The target was azurin, a bacterial protein, with this sequence: MQYDNNELTAPATCKEITVTLHHTGKLAKEAMGHNWVLVNTPDVAAVANAGMAAGLASNYVAAGDKRVLAATKVVGGGESTSVTFSTAALKKGGSYAYLCTFPGHYALMHGTFKFE

The starting design was a 94-residue minibinder: QKKKEITLRYRFKFSKKMKKFDRKDYRESVKLLAKESGKSEKEVRRELKSLDSNKLKESFSLKIIERYKNIFLKNGFSELDFLAFLDYVGEIPV

Structure prediction before any mutation:
Amino acid sequence: MQYDNNELTAPATCKEITVTLHHTGKLAKEAMGHNWVLVNTPDVAAVANAGMAAGLASNYVAAGDKRVLAATKVVGGGESTSVTFSTAALKKGGSYAYLCTFPGHYALMHGTFKFE
Amino acid sequence: QKKKEITLRYRFKFSKKMKKFDRKDYRESVKLLAKESGKSEKEVRRELKSLDSNKLKESFSLKIIERYKNIFLKNGFSELDFLAFLDYVGEIPV
Repeated sequence: MQYDNNELTAPATCKEITVTLHHTGKLAKEAMGHNWVLVNTPDVAAVANAGMAAGLASNYVAAGDKRVLAATKVVGGGESTSVTFSTAALKKGGSYAYLCTFPGHYALMHGTFKFE
Repeated sequence: QKKKEITLRYRFKFSKKMKKFDRKDYRESVKLLAKESGKSEKEVRRELKSLDSNKLKESFSLKIIERYKNIFLKNGFSELDFLAFLDYVGEIPV
């Protein structure tokens, strides 16, 4: 259980980023859902825990969680989702991480996002 | 106006830090689930197939997952072992 990449890079000159996530498995989103959530690196565990408490109906992201820089919805097997977000809140050379916030998944499904 | 598009895929992929979950591990897990549930292995496989993404009636899928996870935990397996099992189930044409 992993993303197919553990490091993402976007040039700091970019003003808008679109991330598309494909779920290539078979299981329903209730059993093995995945999303893509961007945070500052120190916030990974706190955002994952808040997301677990928020539940699937909230796509495992707590409503109004200001630590969340961007998030997709949760998708199940055979589905795809996208998020488009502004880079205005990102700083060149900042420390960013991405994760799946489905309960228990971030231990294996995470990576580094570089804005350089 | 500069834009970046990034595509990620979730894939069944073993990390270098994890032992590969294989068909033997799957067969042993199904035997364990059958024994602890009082069901045949065929019935366990049928329940696992019901977890496929094409069902709007998946409330009982959460009950299946919780029961099977608890069986794993009761028998000395971790939550990560159970996630590896589910990950394998989502990859195989059982």

The site on azurin took in its N-terminal residues, the strand from Glu16 to His23, the loop and short helix running on to Met32, and the region around His105. All structures and binding changes described here came from computational prediction, not from the lab. The starting design could not be placed on the target with any confidence.

The first mutant carried L8Y, in the binder's first strand, and its predicted binding held level. Neither the leucine nor the tyrosine version had a reliable pose, so there were no contacts to compare. Leu8 stayed.

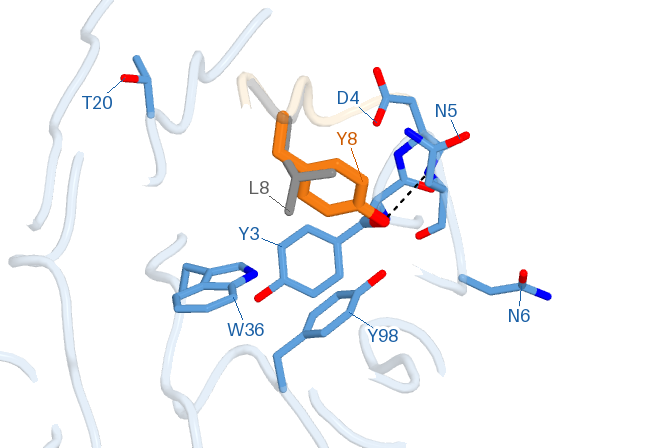
L8Y is shown near azurin's Tyr3, Trp36 and Tyr98, with the old side chain in gray, the new one in orange and target residues in blue. Each close-up shows one of several predicted models, with close polar atoms joined by dashes; a bond that most other predictions lack is treated as absent in the text.

The model estimated that R11K and F14Y, both in the loop after that strand, boosted binding. A credible pose now appeared, in which Lys11 made a backbone hydrogen bond with azurin's Gln2 and lay against its Asp4. Tyr14 had no consistent contact with the target. Both substitutions were conservative, and the contacts did not reveal which mattered. This mutant became the best design so far.

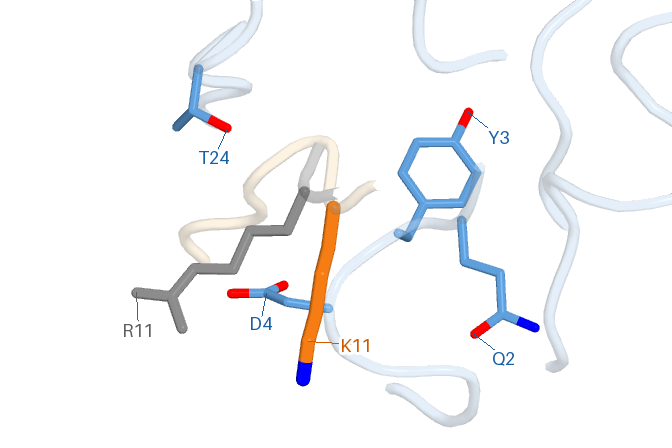
R11K is shown with target residues Gln2, Tyr3, Asp4 and Thr24.

With L8I, predicted binding held steady against the best design so far. The binder's Leu8 had nestled against azurin's Tyr3, Leu8 and Trp36, while its backbone paired with Thr20 and His22. Isoleucine kept all of this and also reached the target's Leu21 and Tyr98. Either aliphatic side chain apparently suited this hydrophobic pocket, and the extra contacts brought no clear advantage. Leucine was retained.

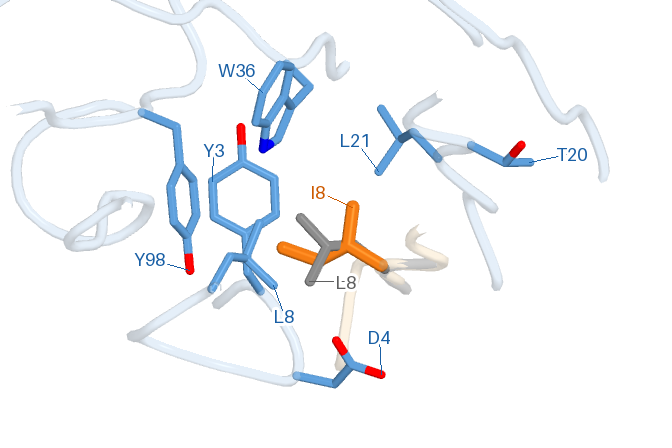
L8I is shown among the target's Tyr3, Leu8, Leu21, Trp36 and Tyr98.

For the L8R mutant, the computed verdict was strongly detrimental. Where leucine had supplied both nonpolar packing and strand pairing, arginine left the binder without a dependable pose. A likely reason is that burying a charge among aromatic and aliphatic groups costs it its surrounding water and offers little in return. The substitution was dropped.

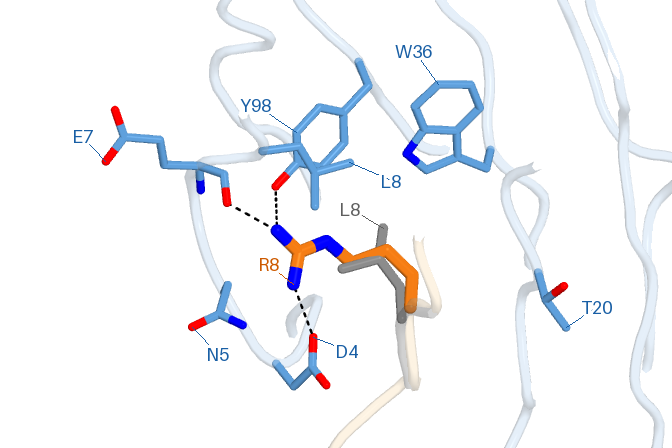
L8R is shown with target residues including Asp4, Glu7, Leu8 and Trp36.

Next came K2Y, S53E and G90A together, and predicted binding worsened. In the first strand, Tyr2 kept the backbone bonds to azurin's Lys15 and Glu16 and added contact with Thr13 and Cys14. In the fourth helix, Ala90 rested on the target's Leu27, which glycine had only brushed. However, the loop residue Ser53 had hydrogen-bonded to azurin's Lys26 and Gly77 and touched Ala28, and Glu53 held none of these. That loss may have outweighed the gains, although no substitution was tested alone. None was kept.

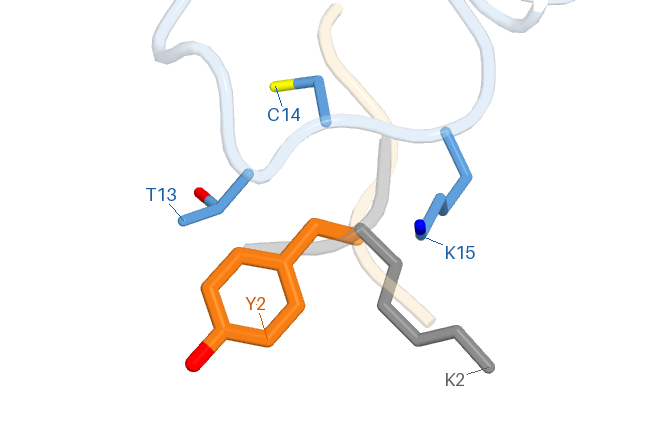
K2Y is shown beside the target's Thr13, Cys14 and Lys15.

The model estimated that D52R and I65V improved binding. Arg52, in the second helix, only grazed azurin's Lys26, Leu27 and Ala28, just as the aspartate had. Val65, in the third helix, sat against the target's Ala31 as isoleucine had. The contacts therefore did not explain the gain. Both substitutions were carried forward.

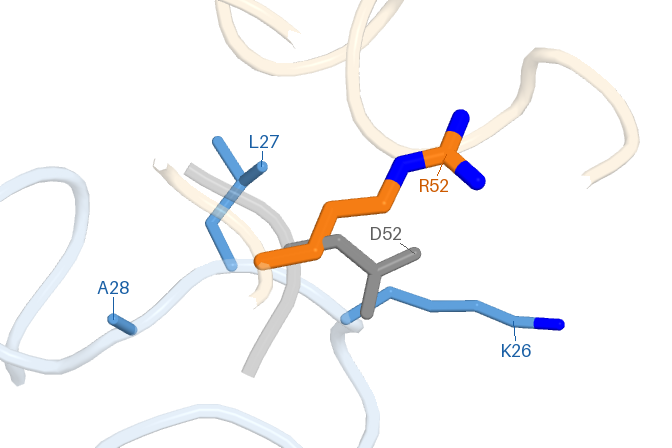
D52R is shown near the target's Lys26, Leu27 and Ala28.

S53A left predicted binding about where it was. In the best design so far, Ser53 now made only a glancing contact with azurin's Ala28. Alanine gained a backbone bond to the target's Lys26 and leaned on Leu27 and Gly77, while the binder's Glu58 lost contact with azurin's Glu30. The serine hydroxyl seemed dispensable here, but with no clear gain, serine stayed.

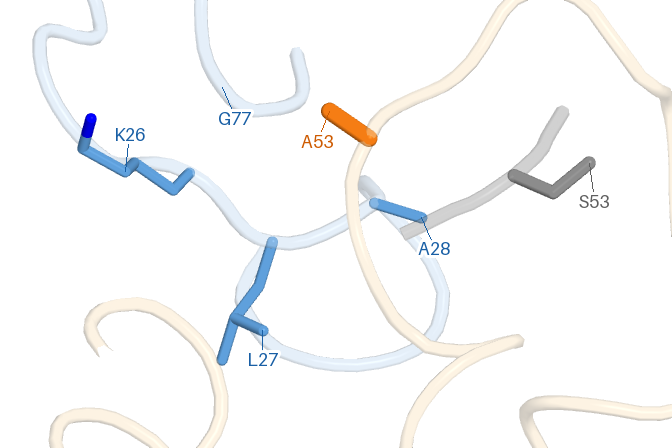
S53A is shown with target residues Lys26, Leu27, Ala28 and Gly77, the old binder being laid onto the new pose.

The L83F mutant, altered in the fourth helix, was predicted to bind better. Leu83 had touched azurin's Met1, Met32 and His105, and phenylalanine kept these neighbors while extending to Gly104. An aromatic ring pairs well with methionine side chains and can lie over the backbone that a glycine leaves exposed, so it probably covered this patch more fully. Phe83 joined the best design so far.

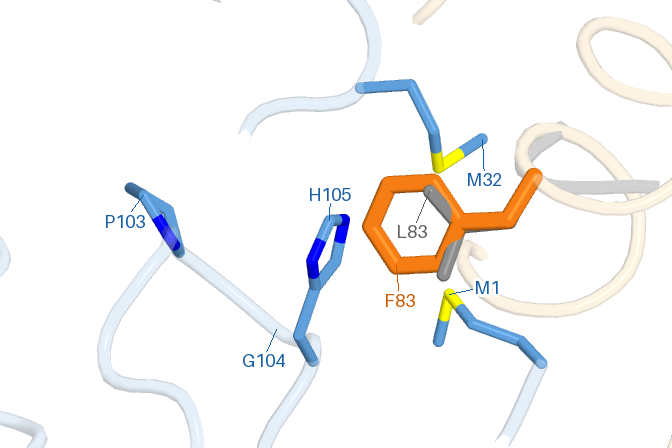
L83F is shown with the target's Met1, Met32, Gly104 and His105.

When L62H and L86F were made together, predicted binding fell sharply. Leu62, in the third helix, had rested against azurin's Glu30, whereas histidine found no lasting partner. Leu86, in the fourth helix, had touched the target's Ala31 and Met32; phenylalanine kept Ala31 but exchanged Met32 for Leu27. The more polar histidine, the bulkier ring or both may have unsettled the way these helices met the target. Both leucines were kept.

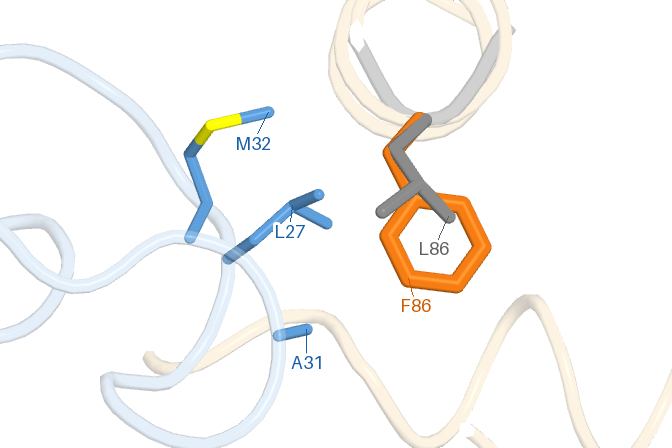
L86F is shown with target residues Leu27, Ala31 and Met32.

The model estimated that E58I, V65W and E79Q greatly diminished binding. Beforehand, Glu58 had lain against azurin's Leu56 and the like-charged Glu30, Val65 had touched Ala31, and Glu79 had skimmed Pro103 and Gly104. The mutant could no longer be positioned reliably. A tryptophan might well crowd a spot that had held valine or isoleucine, but the three effects could not be separated. The set was discarded.

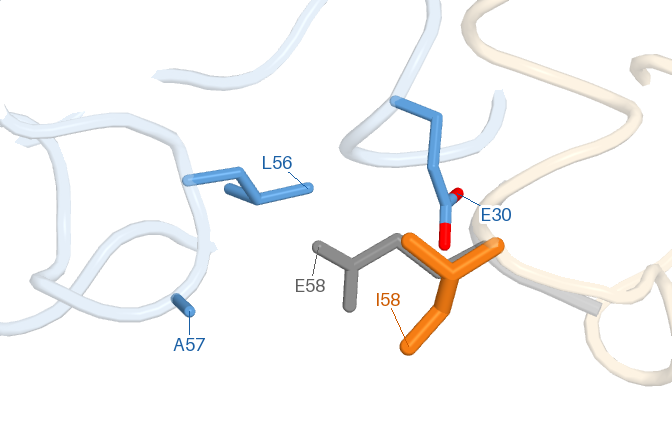
E58I is shown near the target's Glu30, Leu56 and Ala57, with the two designs superimposed.

With S53P, predicted binding deteriorated greatly. Proline pressed against azurin's Leu27 and Ala28, where serine had hardly reached Ala28, and other contacts shifted too. The binder's Lys13 lost its backbone bond to the target's Met1, and Leu62 moved from azurin's Glu30 to Phe102. Proline restricts backbone angles and has no amide hydrogen, so it may have reshaped the loop and displaced the binder. Serine remained.

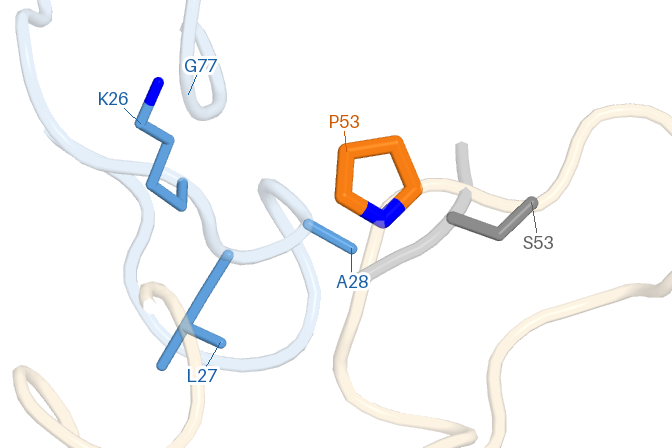
S53P is shown with target residues Lys26, Leu27, Ala28 and Gly77.

For the mutant combining R9K and F83L, the computed verdict was detrimental. Lys9, in the first strand, reproduced arginine's hydrogen bonds to azurin's Asp4 and its contacts with His22 and Thr24. Leu83 gave up the target's Gly104. Since the opposite substitution had helped by itself, losing the ring was the likelier cause, though an effect of R9K could not be excluded. Neither was adopted.

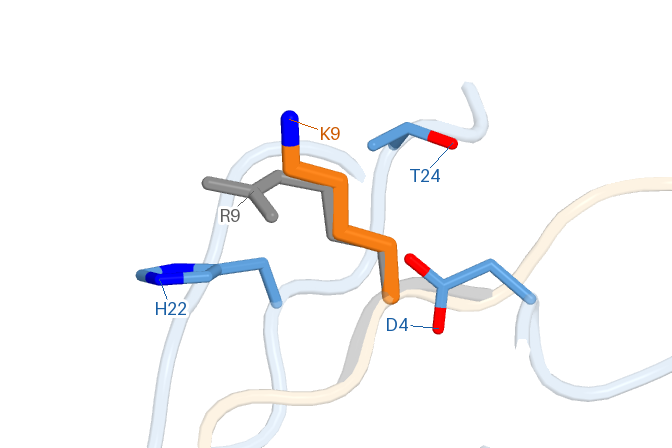
R9K is shown beside the target's Asp4, His22 and Thr24.

The following mutant carried E79K and E91F, both in the fourth helix, and its predicted binding was far worse. Glu79 had been at the fringe of azurin's Pro103 and Gly104, and Glu91 at the fringe of Lys26. After the substitutions, no trustworthy pose remained. Such faint contacts did not account for so large a drop, though longer-range charge effects or the binder's own folding might have. Both glutamates stayed.

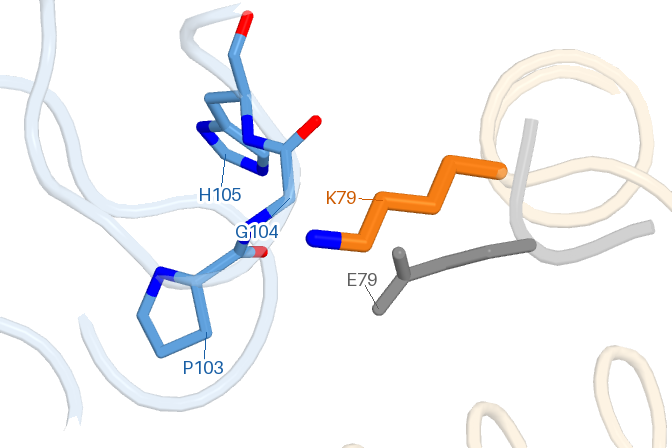
E79K is shown near the target's Pro103, Gly104 and His105, with the two designs superimposed.

The model estimated that D87E, in the same helix, strengthened binding. Asp87 had scarcely reached azurin's Leu27 and Met32, whereas Glu87 settled against Met32. The charge was unchanged, so the additional methylene probably supplied the reach and nonpolar surface needed to meet the methionine. Although the binder's Leu8 lost touch with the target's Tyr3, this became the best design so far.

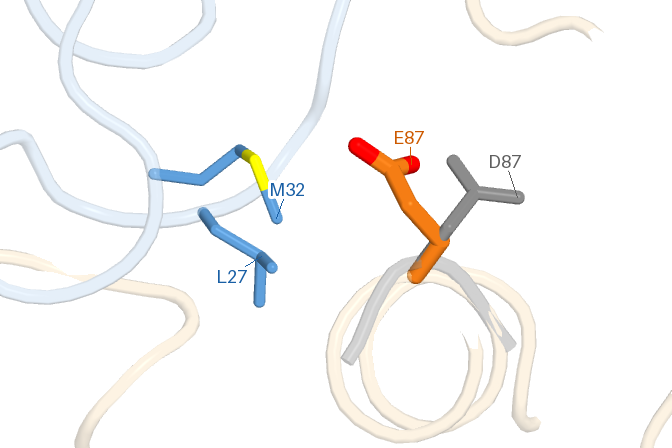
D87E is shown with the target's Leu27 and Met32.

S53P was then made in the design carrying Glu87, and predicted binding dropped steeply. As before, proline turned serine's faint touch on azurin's Ala28 into firm contact with Leu27 and Ala28. At a distance, the binder's Lys13 again lost its backbone bond to the target's Met1, and also its contact with Gln2. The repetition supported the idea that stiffening this loop disturbed the wider interface. Proline was again set aside.

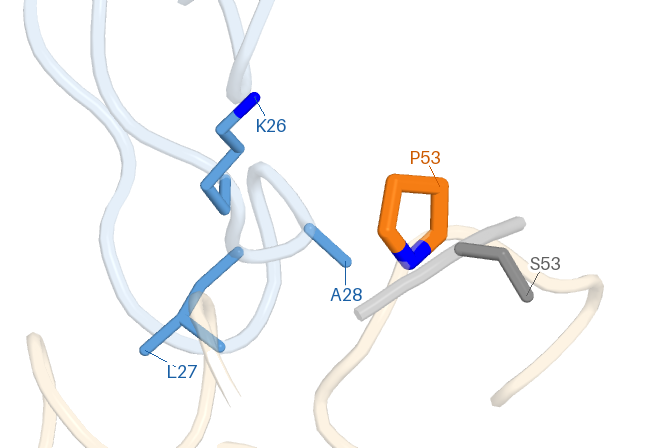
S53P is shown beside target residues Lys26, Leu27 and Ala28.

The mutant with E58A, S61I and I92L received a favorable prediction. In the third helix, Ala58 still touched azurin's Glu30 and no longer put a negative charge beside it, though contact with the target's Leu56 was lost. Ile61 lay against Glu30 as serine had, offering more nonpolar surface. Loop position 92 had no steady target contact with either side chain. Relief of charge repulsion was plausible but unproven, particularly as the S53A mutant had also separated the glutamates without a clear gain. All three substitutions were kept.

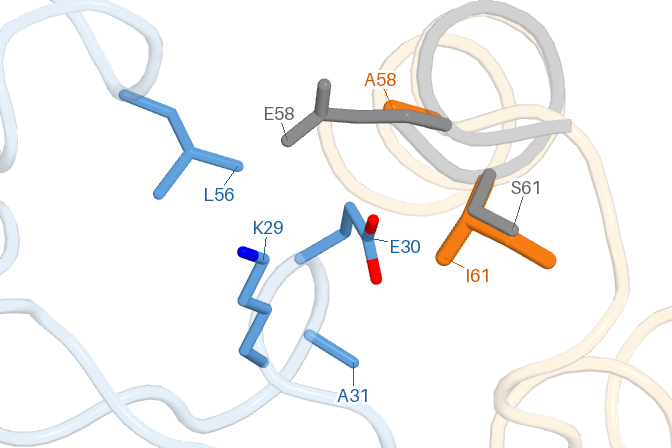
E58A and S61I are shown with the target's Lys29, Glu30, Ala31 and Leu56.

With S53M, predicted binding was essentially unchanged. Serine's marginal contact with azurin's Ala28 disappeared, and methionine formed no stable replacement. Taken with the alanine and proline mutants, this suggested that backbone freedom mattered more here than side-chain size. Ser53 was left in place.

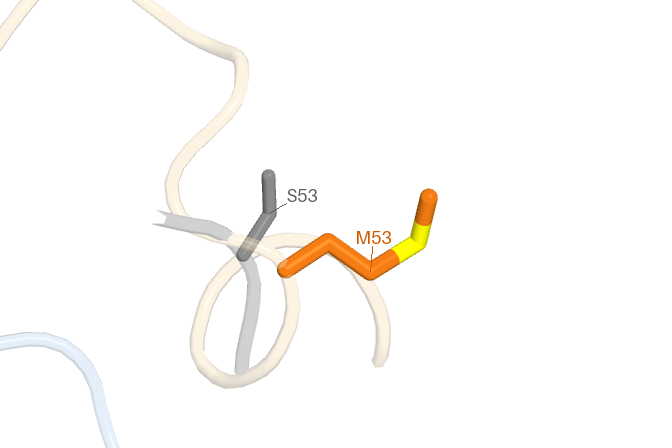
S53M is shown on its own, as no target residue is close enough to be drawn.

The model estimated that F83V weakened binding. Phenylalanine had spanned azurin's Met1, Met32, Gly104 and His105, but valine reached only Met32, and the binder's Leu51 also lost contact with the target's Ala31. Like leucine, valine was apparently too small to cover the patch as well as the ring did. Phe83 was retained.

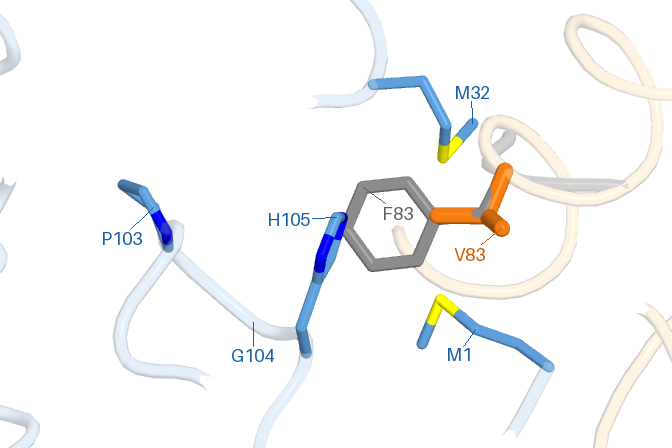
F83V is shown with the target's Met1, Met32, Gly104 and His105.

The best design overall carried R11K, F14Y, D52R, E58A, S61I, I65V, L83F, D87E and I92L. It was predicted to bind far better than the start, and its interface was modelled with confidence. Its sequence was: QKKKEITLRYKFKYSKKMKKFDRKDYRESVKLLAKESGKSEKEVRRELKSLRSNKLKASFILKIVERYKNIFLKNGFSELDFFAFLEYVGELPV

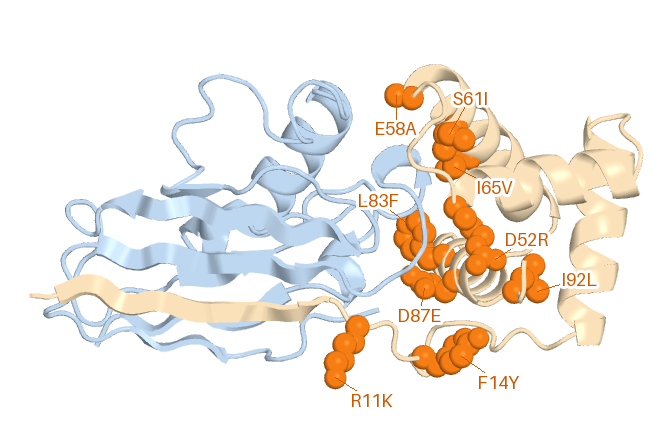
The final complex is shown with the target in pale blue, the binder in pale orange and the side chains that differ from the start as orange spheres.

For this target, the predictions favored a binder that pairs a strand with azurin and lays helices over the neighboring surface. Binder positions 2, 4, 6, 8 and 10 made backbone bonds along the target's Lys15 to His22, while positions 9, 11 and 13 bonded to its N-terminus. Along that strand, Lys3 formed a salt bridge with azurin's Glu16, and Tyr10 sat among its Met1, His23, His34 and Met109. Position 8 was best served by leucine or isoleucine, facing the pocket at the target's Trp36.

On the helices, the predictions favored phenylalanine at 83 to span azurin's Met1, Met32, Gly104 and His105, and glutamate over aspartate at 87 to reach Met32. Less certainly, they favored leucine at 62 and 86, a compact aliphatic residue at 65, and uncharged residues at 58 and 61 opposite the target's Glu30. They argued against arginine at 8, proline at 53 and smaller side chains at 83. Replacing Glu79 or Glu91, or adding bulk at 65 or 86, also called for caution, although those substitutions were only ever tested in combination.